Scientist: The target is a bacterial DUF1579 domain-containing protein: MQPILMAGLLVALAAGSGDAQESPAATRPAAGCHGAEYRQFDFWIGDWNTYEIADSSKVVARTRVSAFLDGCVLREDYRQNDGLAGESYSLWDASRGVWHQSWVTNRGTLLLLDGRFRNGRMVLTGSEKSPDGTASLLRGTWWMEGRDVRERAERSADGGKSWTPVFDIVFRPHRP

The starting design is a 71-residue helical minibinder: MKLFKSKKEMEDFVDFYMEHGSLFGLFAQIEKLLKEGLTEEEFDELMKILKEKYPAQSSAAYEYYKKKYFS

Modelled complex:
Amino acid sequence: MQPILMAGLLVALAAGSGDAQESPAATRPAAGCHGAEYRQFDFWIGDWNTYEIADSSKVVARTRVSAFLDGCVLREDYRQNDGLAGESYSLWDASRGVWHQSWVTNRGTLLLLDGRFRNGRMVLTGSEKSPDGTASLLRGTWWMEGRDVRERAERSADGGKSWTPVFDIVFRPHRP
Amino acid sequence: MKLFKSKKEMEDFVDFYMEHGSLFGLFAQIEKLLKEGLTEEEFDELMKILKEKYPAQSSAAYEYYKKKYFS
Repeated sequence: MQPILMAGLLVALAAGSGDAQESPAATRPAAGCHGAEYRQFDFWIGDWNTYEIADSSKVVARTRVSAFLDGCVLREDYRQNDGLAGESYSLWDASRGVWHQSWVTNRGTLLLLDGRFRNGRMVLTGSEKSPDGTASLLRGTWWMEGRDVRERAERSADGGKSWTPVFDIVFRPHRP
Repeated sequence: MKLFKSKKEMEDFVDFYMEHGSLFGLFAQIEKLLKEGLTEEEFDELMKILKEKYPAQSSAAYEYYKKKYFS
């Protein structure tokens, strides 16, 4: 078994000489992901009752979003009233210059979405194959409305030329 | 002409996509069935099954397809 640190040892193949001259060529960025892009989704941090926009008198899920890993990642903990449970992890992936979200559930599903924050909206896009092999593009859009957060989900069967709704929800602050 | 032989067949259809896929996959397939002649009665029954067994989040798609195909 070879840990990932052994790959780092391979990179440090310094044949053992000249280390004093090899001061870091660049200062390592500060830990905790402090650039402006890393804060673009912070409006979603909160403890939420989740409602369908069409019937906001009925809570359909409890959603908790928190920053962890030194502020580099938002973790969503989602508990729907029908027993669906899921987690998502959202981060600014500086190496690719996009936001990424991974979503996983207790029904064994995985969604991977990438996108950008623009004009007050986080827009993430990905794809899914249904169990019958049908492929769709997926688009999630999040934005603030006062102290609430909206999320709209859409699908496209034509490569993003047109989009049809799948769900439209609002996150409202949970009151203990 | 009905595309489903029974309410059980409709329930099995909804269960399959919700247990092994997602709401996205379910509505991708429902849209195909609508184009193939799914009746309003069948569509409404599928939505009833979905709402009763998997009660989150289907209202936006229901309203959209109801208006598009049956208004």

Where does it sit?

Colleague: Across target strands bearing the hydrophobic Leu138, Val166, Phe167 and Ile169, bordered by Glu52, Gln80, Glu128, Arg155 and loops carrying Asp82 and Pro131. All structures and outcomes here are computed predictions, plausible but untested.

Scientist: Call the best design so far the parent. The binder's Pro55, in a loop, rests against the target's Asp82. Is P55E predicted to be good or bad for binding?

Colleague: Very bad, and the mutant has no reliable pose. In this parent, a freer backbone or an acid beside Asp82 may be costly.

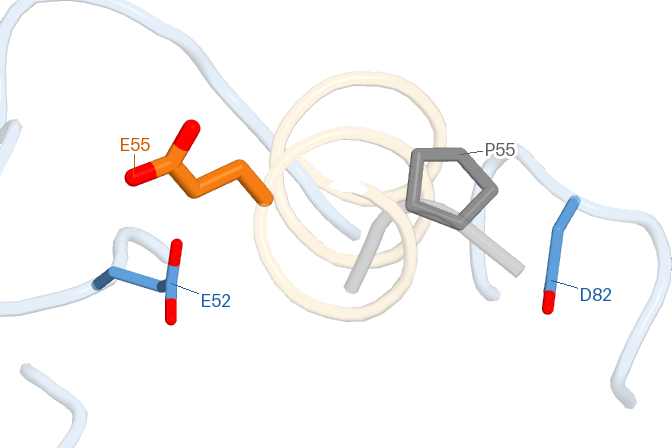
P55E overlaid on the parent's pose near the target's Glu52 and Asp82, with old side chains gray, new ones orange and target residues blue. The close-ups each come from a single predicted structure, whose polar contacts are dashed; some don't hold up in repeat predictions, and the text doesn't count them.

Scientist: Does P55I, at that same Asp82 contact, compromise predicted binding?

Colleague: Yes, severely, again without a credible pose. Isoleucine is uncharged, so repulsion cannot explain both results. This version of the loop may depend on proline's rigidity.

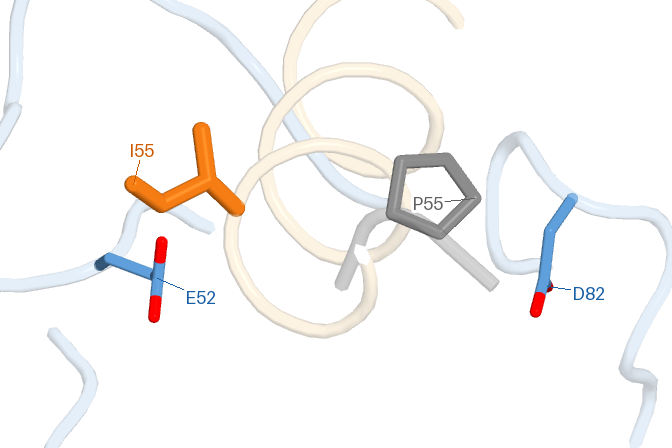
P55I overlaid on the parent's pose near the target's Glu52 and Asp82.

Scientist: Gly25, in the binder's second helix, grazes the target's Glu128 and Ser130. Is G25N predicted to enhance affinity, reduce it or be neutral?

Colleague: About neutral, so the parent stays. Asn25 hydrogen-bonds to both and packs against Pro131. The target's Asp132 gains a salt bridge with the binder's Lys32 but loses Tyr17, so the changes may cancel.

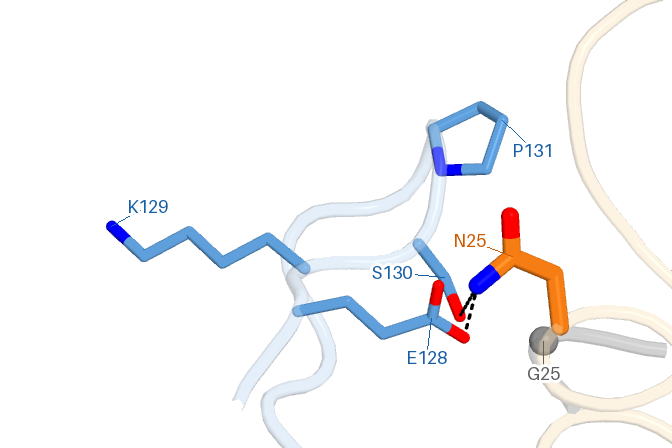
G25N beside the target's Glu128, Ser130 and Pro131.

Scientist: Say we make H20M, A56K, S59D and A60D. His20 lies on the target's Pro131 and Ala56 on Gln80; Ser59 hydrogen-bonds to Glu52, and Ala60 meets Phe167 and Asp168. Predicted gain, loss or no real change?

Colleague: A large loss, with no dependable pose. New acids facing Glu52 and Asp168 could be repelled, though no mutation is isolated.

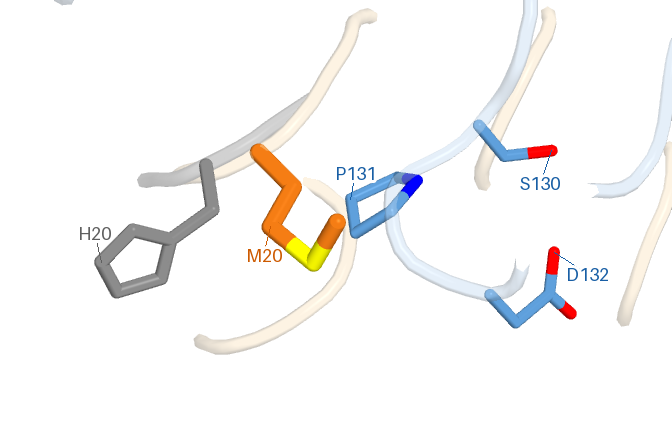
H20M overlaid on the parent's pose near the target's Pro131 and Asp132.

Scientist: Take M18Q, K53R, A56K and E63A. Ala56 sits on the target's Gln80, while Met18, Lys53 and Glu63 only brush its Arg107, Asp82 and Ala54, respectively. Is this mutant predicted to bind more strongly?

Colleague: No, far more weakly, and its placement is uncertain. A56K recurs from the previous mutant, suggesting little room there without proving it.

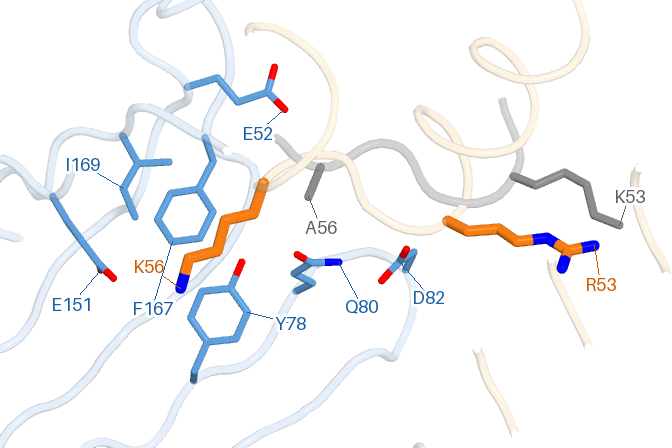
A56K and K53R with target residues including Glu52, Gln80 and Asp82.

Scientist: Next are Y17N, G25R, Y54F and A61V. Tyr17 contacts the target's Pro131 and Asp132, Gly25 skims Glu128 and Ser130, Tyr54 skims Asp82 and Arg107, and Ala61 touches Val166. Good or bad for predicted binding?

Colleague: Very bad. Arg25 bonds to the target's Lys129 backbone, Phe54 packs on Arg107 and Val61 adds Pro165. But Asn17 loses contact, and hydrogen bonds to the target's Thr134, Gln80 and Thr164 disappear, perhaps outweighing the additions.

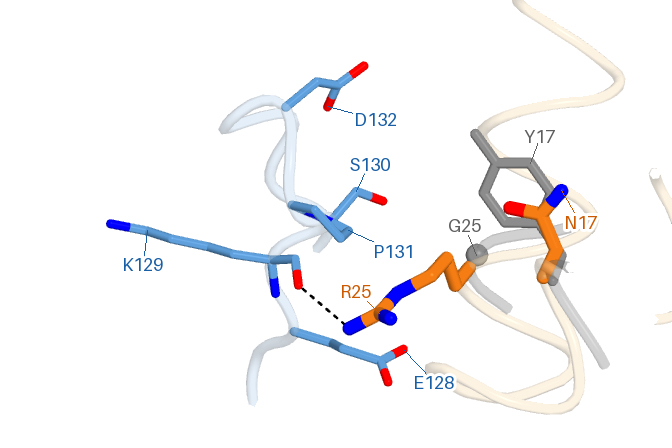
G25R and Y17N along the target's Glu128 to Asp132.

Scientist: Do Q29E, K53A, A56Q and A61V compromise predicted binding? Gln29 and Lys53 hardly reach the target's Asp132 and Asp82; Ala56 and Ala61 lie against its Gln80 and Val166.

Colleague: Yes, greatly, and no convincing pose emerges. Position 56 grows again, and charge turns more negative near the target's aspartates; either might matter.

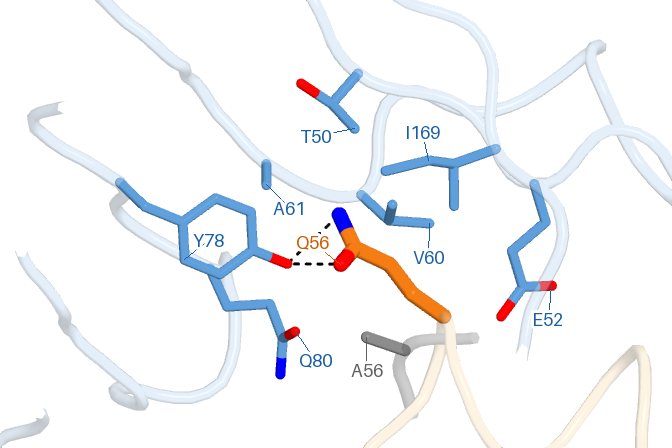
A56Q with target residues including Glu52, Tyr78 and Gln80.

Scientist: Categorise the predicted effect of F16Y, Y17W, F27L and K32D. Phe16 and Tyr17 cover the target's Pro131, Tyr17 also bonds to Asp132, Phe27 grazes Arg155, and Lys32 bonds to Thr134.

Colleague: Strongly affinity-reducing. Trp17 keeps only Pro131 and Leu27 finds Val166, while Tyr16 and Asp32 make no lasting contact. A looser hold on the Pro131 loop is a plausible cause.

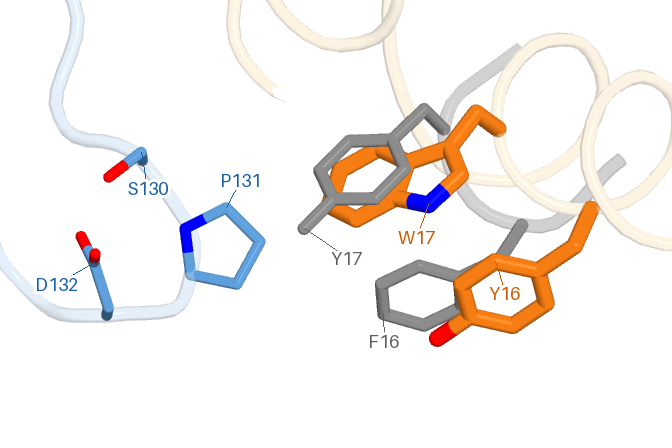
Y17W and F16Y near the target's Pro131 and Asp132.

Scientist: Say we introduce E31R, where the binder's Glu31 forms a salt bridge with the target's Arg155. What change in binding is expected?

Colleague: A large loss, with no trustworthy pose. The likely reason is that an attractive pair becomes two neighbouring positive charges.

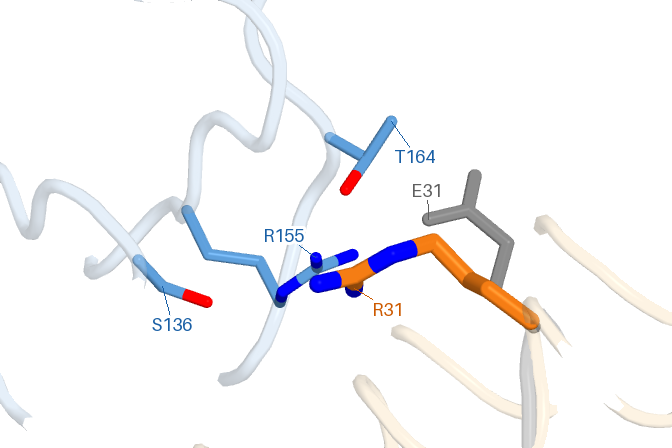
E31R overlaid on the parent's pose near the target's Arg155 and Thr164.

Scientist: The binder's loop residue Gln57 hydrogen-bonds to the target's Glu52, Tyr78 and Gln80, and packs on Phe167 and Ile169. Is Q57P predicted to bind more strongly?

Colleague: Yes, and it becomes the parent. Pro57 gives up those hydrogen bonds but packs against Glu52, Phe167 and Ile169. The binder's Tyr65 gains a bond to Arg155, though Leu23 leaves Val166. Proline probably stiffens the loop while suiting this hydrophobic patch.

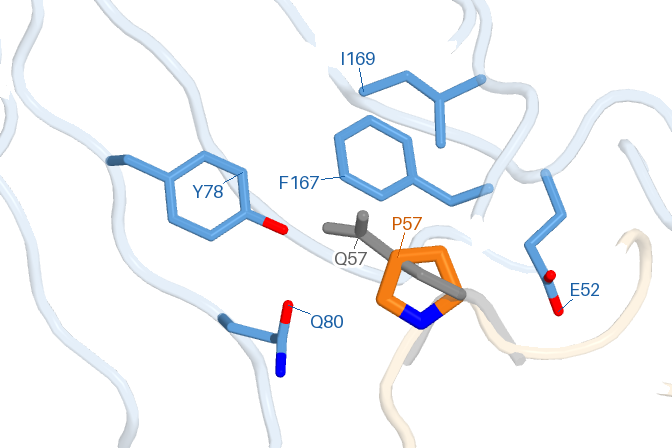
Q57P among the target's Glu52, Gln80, Phe167 and Ile169.

Scientist: Now K2L, G21I, P55E and A60V. Lys2 has no steady contact, Gly21 skims the target's Thr109, Glu128 and Pro131, Pro55 rests on Asp82, and Ala60 on Phe167. Good or bad for predicted binding?

Colleague: Good, and all four join Q57P in the new parent. Leu2 stays uninvolved, Ile21 packs on Pro131, and Val60 spans Pro165, Phe167 and Asp168. Glu55 forms a salt bridge with the target's Lys58 and a hydrogen bond with Asn81. P55E was harmful alone, so context matters: perhaps Pro57 now braces the loop. No mutation can take sole credit.

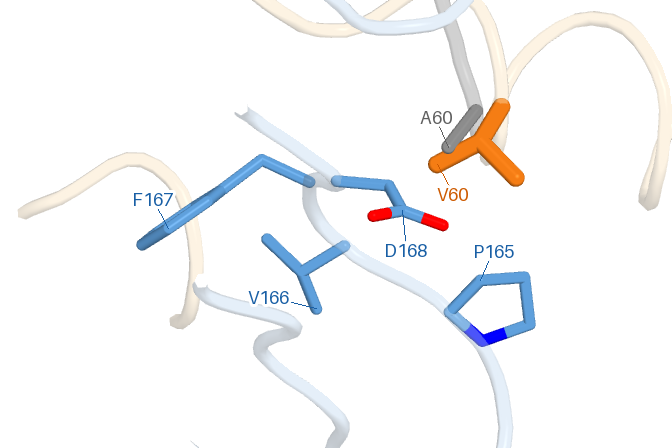
A60V against the target's Pro165 to Asp168.

Scientist: Do H20Y, F24V, G25E and Y65T compromise predicted binding? His20 brushes the target's Arg107 and Thr109. Phe24 nestles among Leu111, Leu138, Ala153, Val166 and Phe167. Gly25's backbone bonds to Glu128, and Tyr65 bonds to Arg155 and Thr164.

Colleague: Yes, severely. The binder docks differently, with Tyr20 at the target's Arg116, Arg118 and Val123 and the other mutated residues disengaged. Shrinking Phe24 may remove a central anchor, though it isn't changed alone.

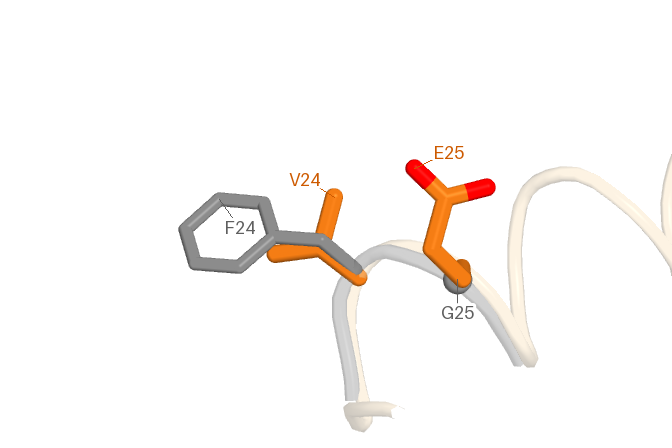
F24V and G25E, with the parent overlaid on the mutant's pose and no target residue close enough to draw.

Scientist: Categorise the predicted effect of K53Q, Y54E, E55Y and A61T. Lys53 grazes the target's Asp82, Tyr54's backbone bonds to Gln80, Glu55 engages Lys58, Asn81 and Asp82, and Ala61 touches Val166.

Colleague: Strongly affinity-reducing. Glu54 takes over Lys58 and Asn81, Tyr55's backbone bonds to Gln80, and Thr61 bonds to the backbone of Pro165 and Val166. However, the pose shifts, pulling the binder's Phe24 off Leu111 and Phe167. Relocating the salt bridge may cost central packing.

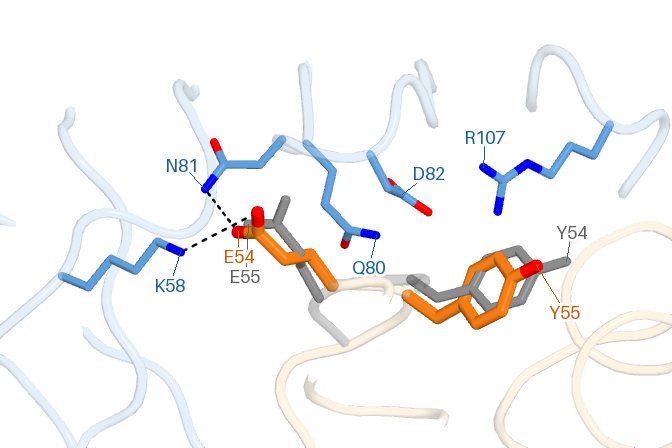
E55Y and Y54E near the target's Lys58, Gln80, Asn81 and Asp82.

Scientist: Say we make Y17G, E19K, G25K and E55M. Tyr17 lies on the target's Pro131, Gly25 bonds to Glu128, and Glu19 and Glu55 pair with Arg107 and Lys58. Predicted gain or loss?

Colleague: A loss. Lys25 reaches the target's Lys129 backbone and Met55 still packs on Asn81 and Asp82, but both salt bridges go. The binder's first helix also releases Pro131, so several losses probably contribute.

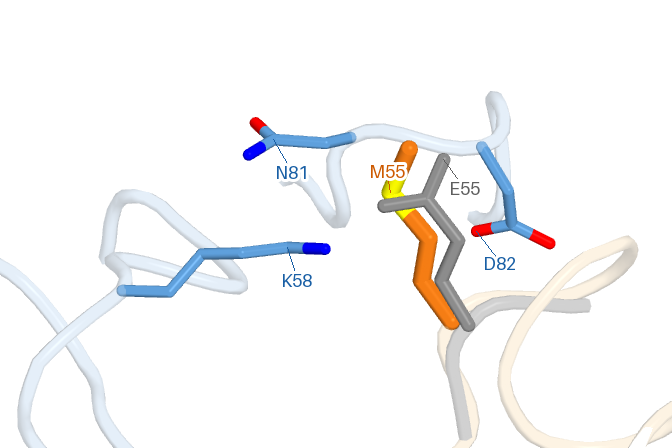
E55M beside the target's Lys58, Asn81 and Asp82.

Scientist: Consider L23I, F24Y, F27G and S59H. Leu23 touches the target's Val166, Phe24 fills the hydrophobic patch, Phe27 skims Arg155 and Val166, and Ser59 bonds to Glu52. Is stronger binding predicted?

Colleague: No, weaker. Ile23 keeps Val166, but Tyr24 loses Phe167, and His59 holds Glu52 only by its backbone while touching the target's Ala54. A hydroxyl may suit the patch poorly, and Gly27 could destabilise its helix.

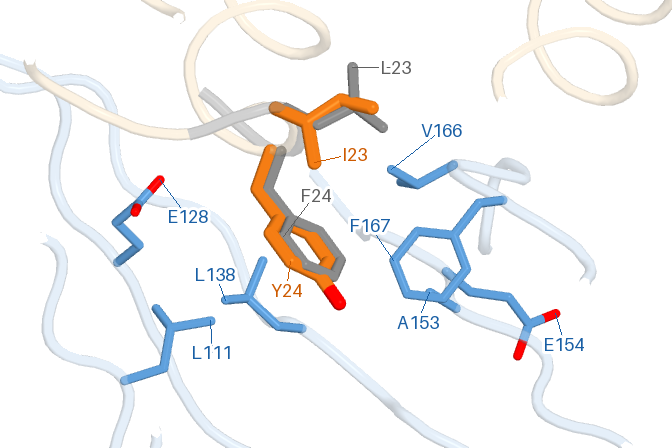
F24Y and L23I with target residues including Leu138, Val166 and Phe167.

Scientist: What about L23A, G25R, A56M and V60I? Leu23 contacts the target's Val166, Gly25 bonds to Glu128, Ala56 brushes Glu52 and Gln80, and Val60 covers Pro165, Phe167 and Asp168. Good or bad for predicted binding?

Colleague: Very bad. Ile60 keeps those partners, Met56 reaches Phe167, and Arg25 bonds to Ser130 and Ser136. Yet Ala23 scarcely meets Val166, and the first helix lets go of Pro131. The bulkier residues may be wedging the binder away.

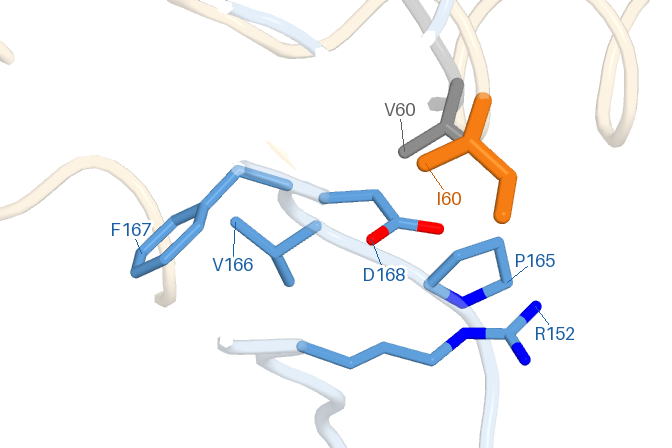
V60I beside the target's Pro165 to Asp168.

Scientist: Does A56I compromise predicted binding, given that Ala56 only lightly touches the target's Glu52 and Gln80?

Colleague: Yes, greatly. Ile56 merely grazes Gln80 and Asp82, while the binder's Tyr54 loses Gln80, Pro57 loses Phe167, and Ala28 loses Arg155. Bulk probably displaces the loop, consistent with every other mutant that enlarges position 56.

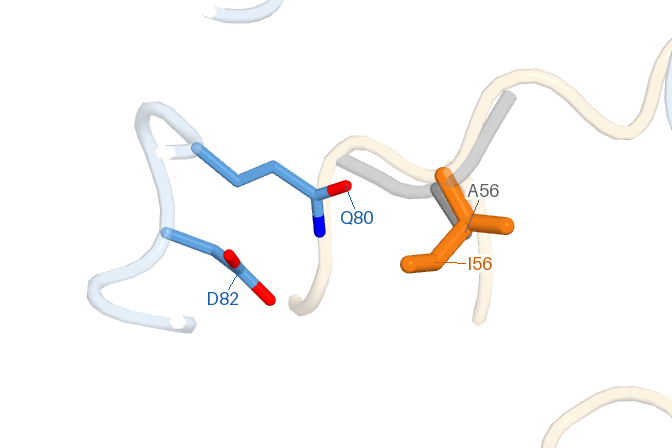
A56I near the target's Gln80 and Asp82.

Scientist: Which design is best overall?

Colleague: The one carrying K2L, G21I, P55E, Q57P and A60V. It has a confidently modelled interface and is predicted to bind far better than the start: MLLFKSKKEMEDFVDFYMEHISLFGLFAQIEKLLKEGLTEEEFDELMKILKEKYEAPSSVAYEYYKKKYFS

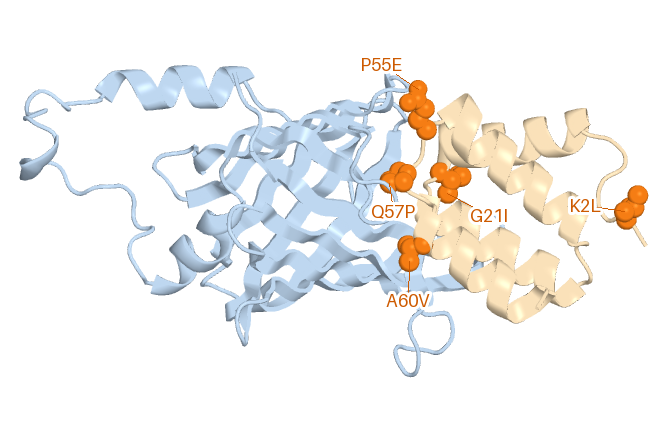
The final complex, with the target pale blue, the binder pale orange and side chains differing from the start as orange spheres.

Scientist: What does this target want from a binder?

Colleague: The predictions favor a hydrophobic centre, with the binder's Leu23, Phe24, Pro57 and Val60 covering the target's surface around Val166 and Phe167. They also favor Phe16, Tyr17 and Ile21 against Pro131. At the rim, they prefer acids at binder positions 19, 31 and 55 facing Arg107, Arg155 and Lys58, with Ser59 bonding to Glu52 and Tyr65 to Arg155 and Thr164.

The clearest evidence supports proline at 57, an acid at 31 and a small residue at 56; the rest leans on combined mutations and modelled contacts. The predictions argue against reversing those charges, shrinking Phe24, replacing Pro55 in the original loop, or adding hydrogen bonds at the expense of packing.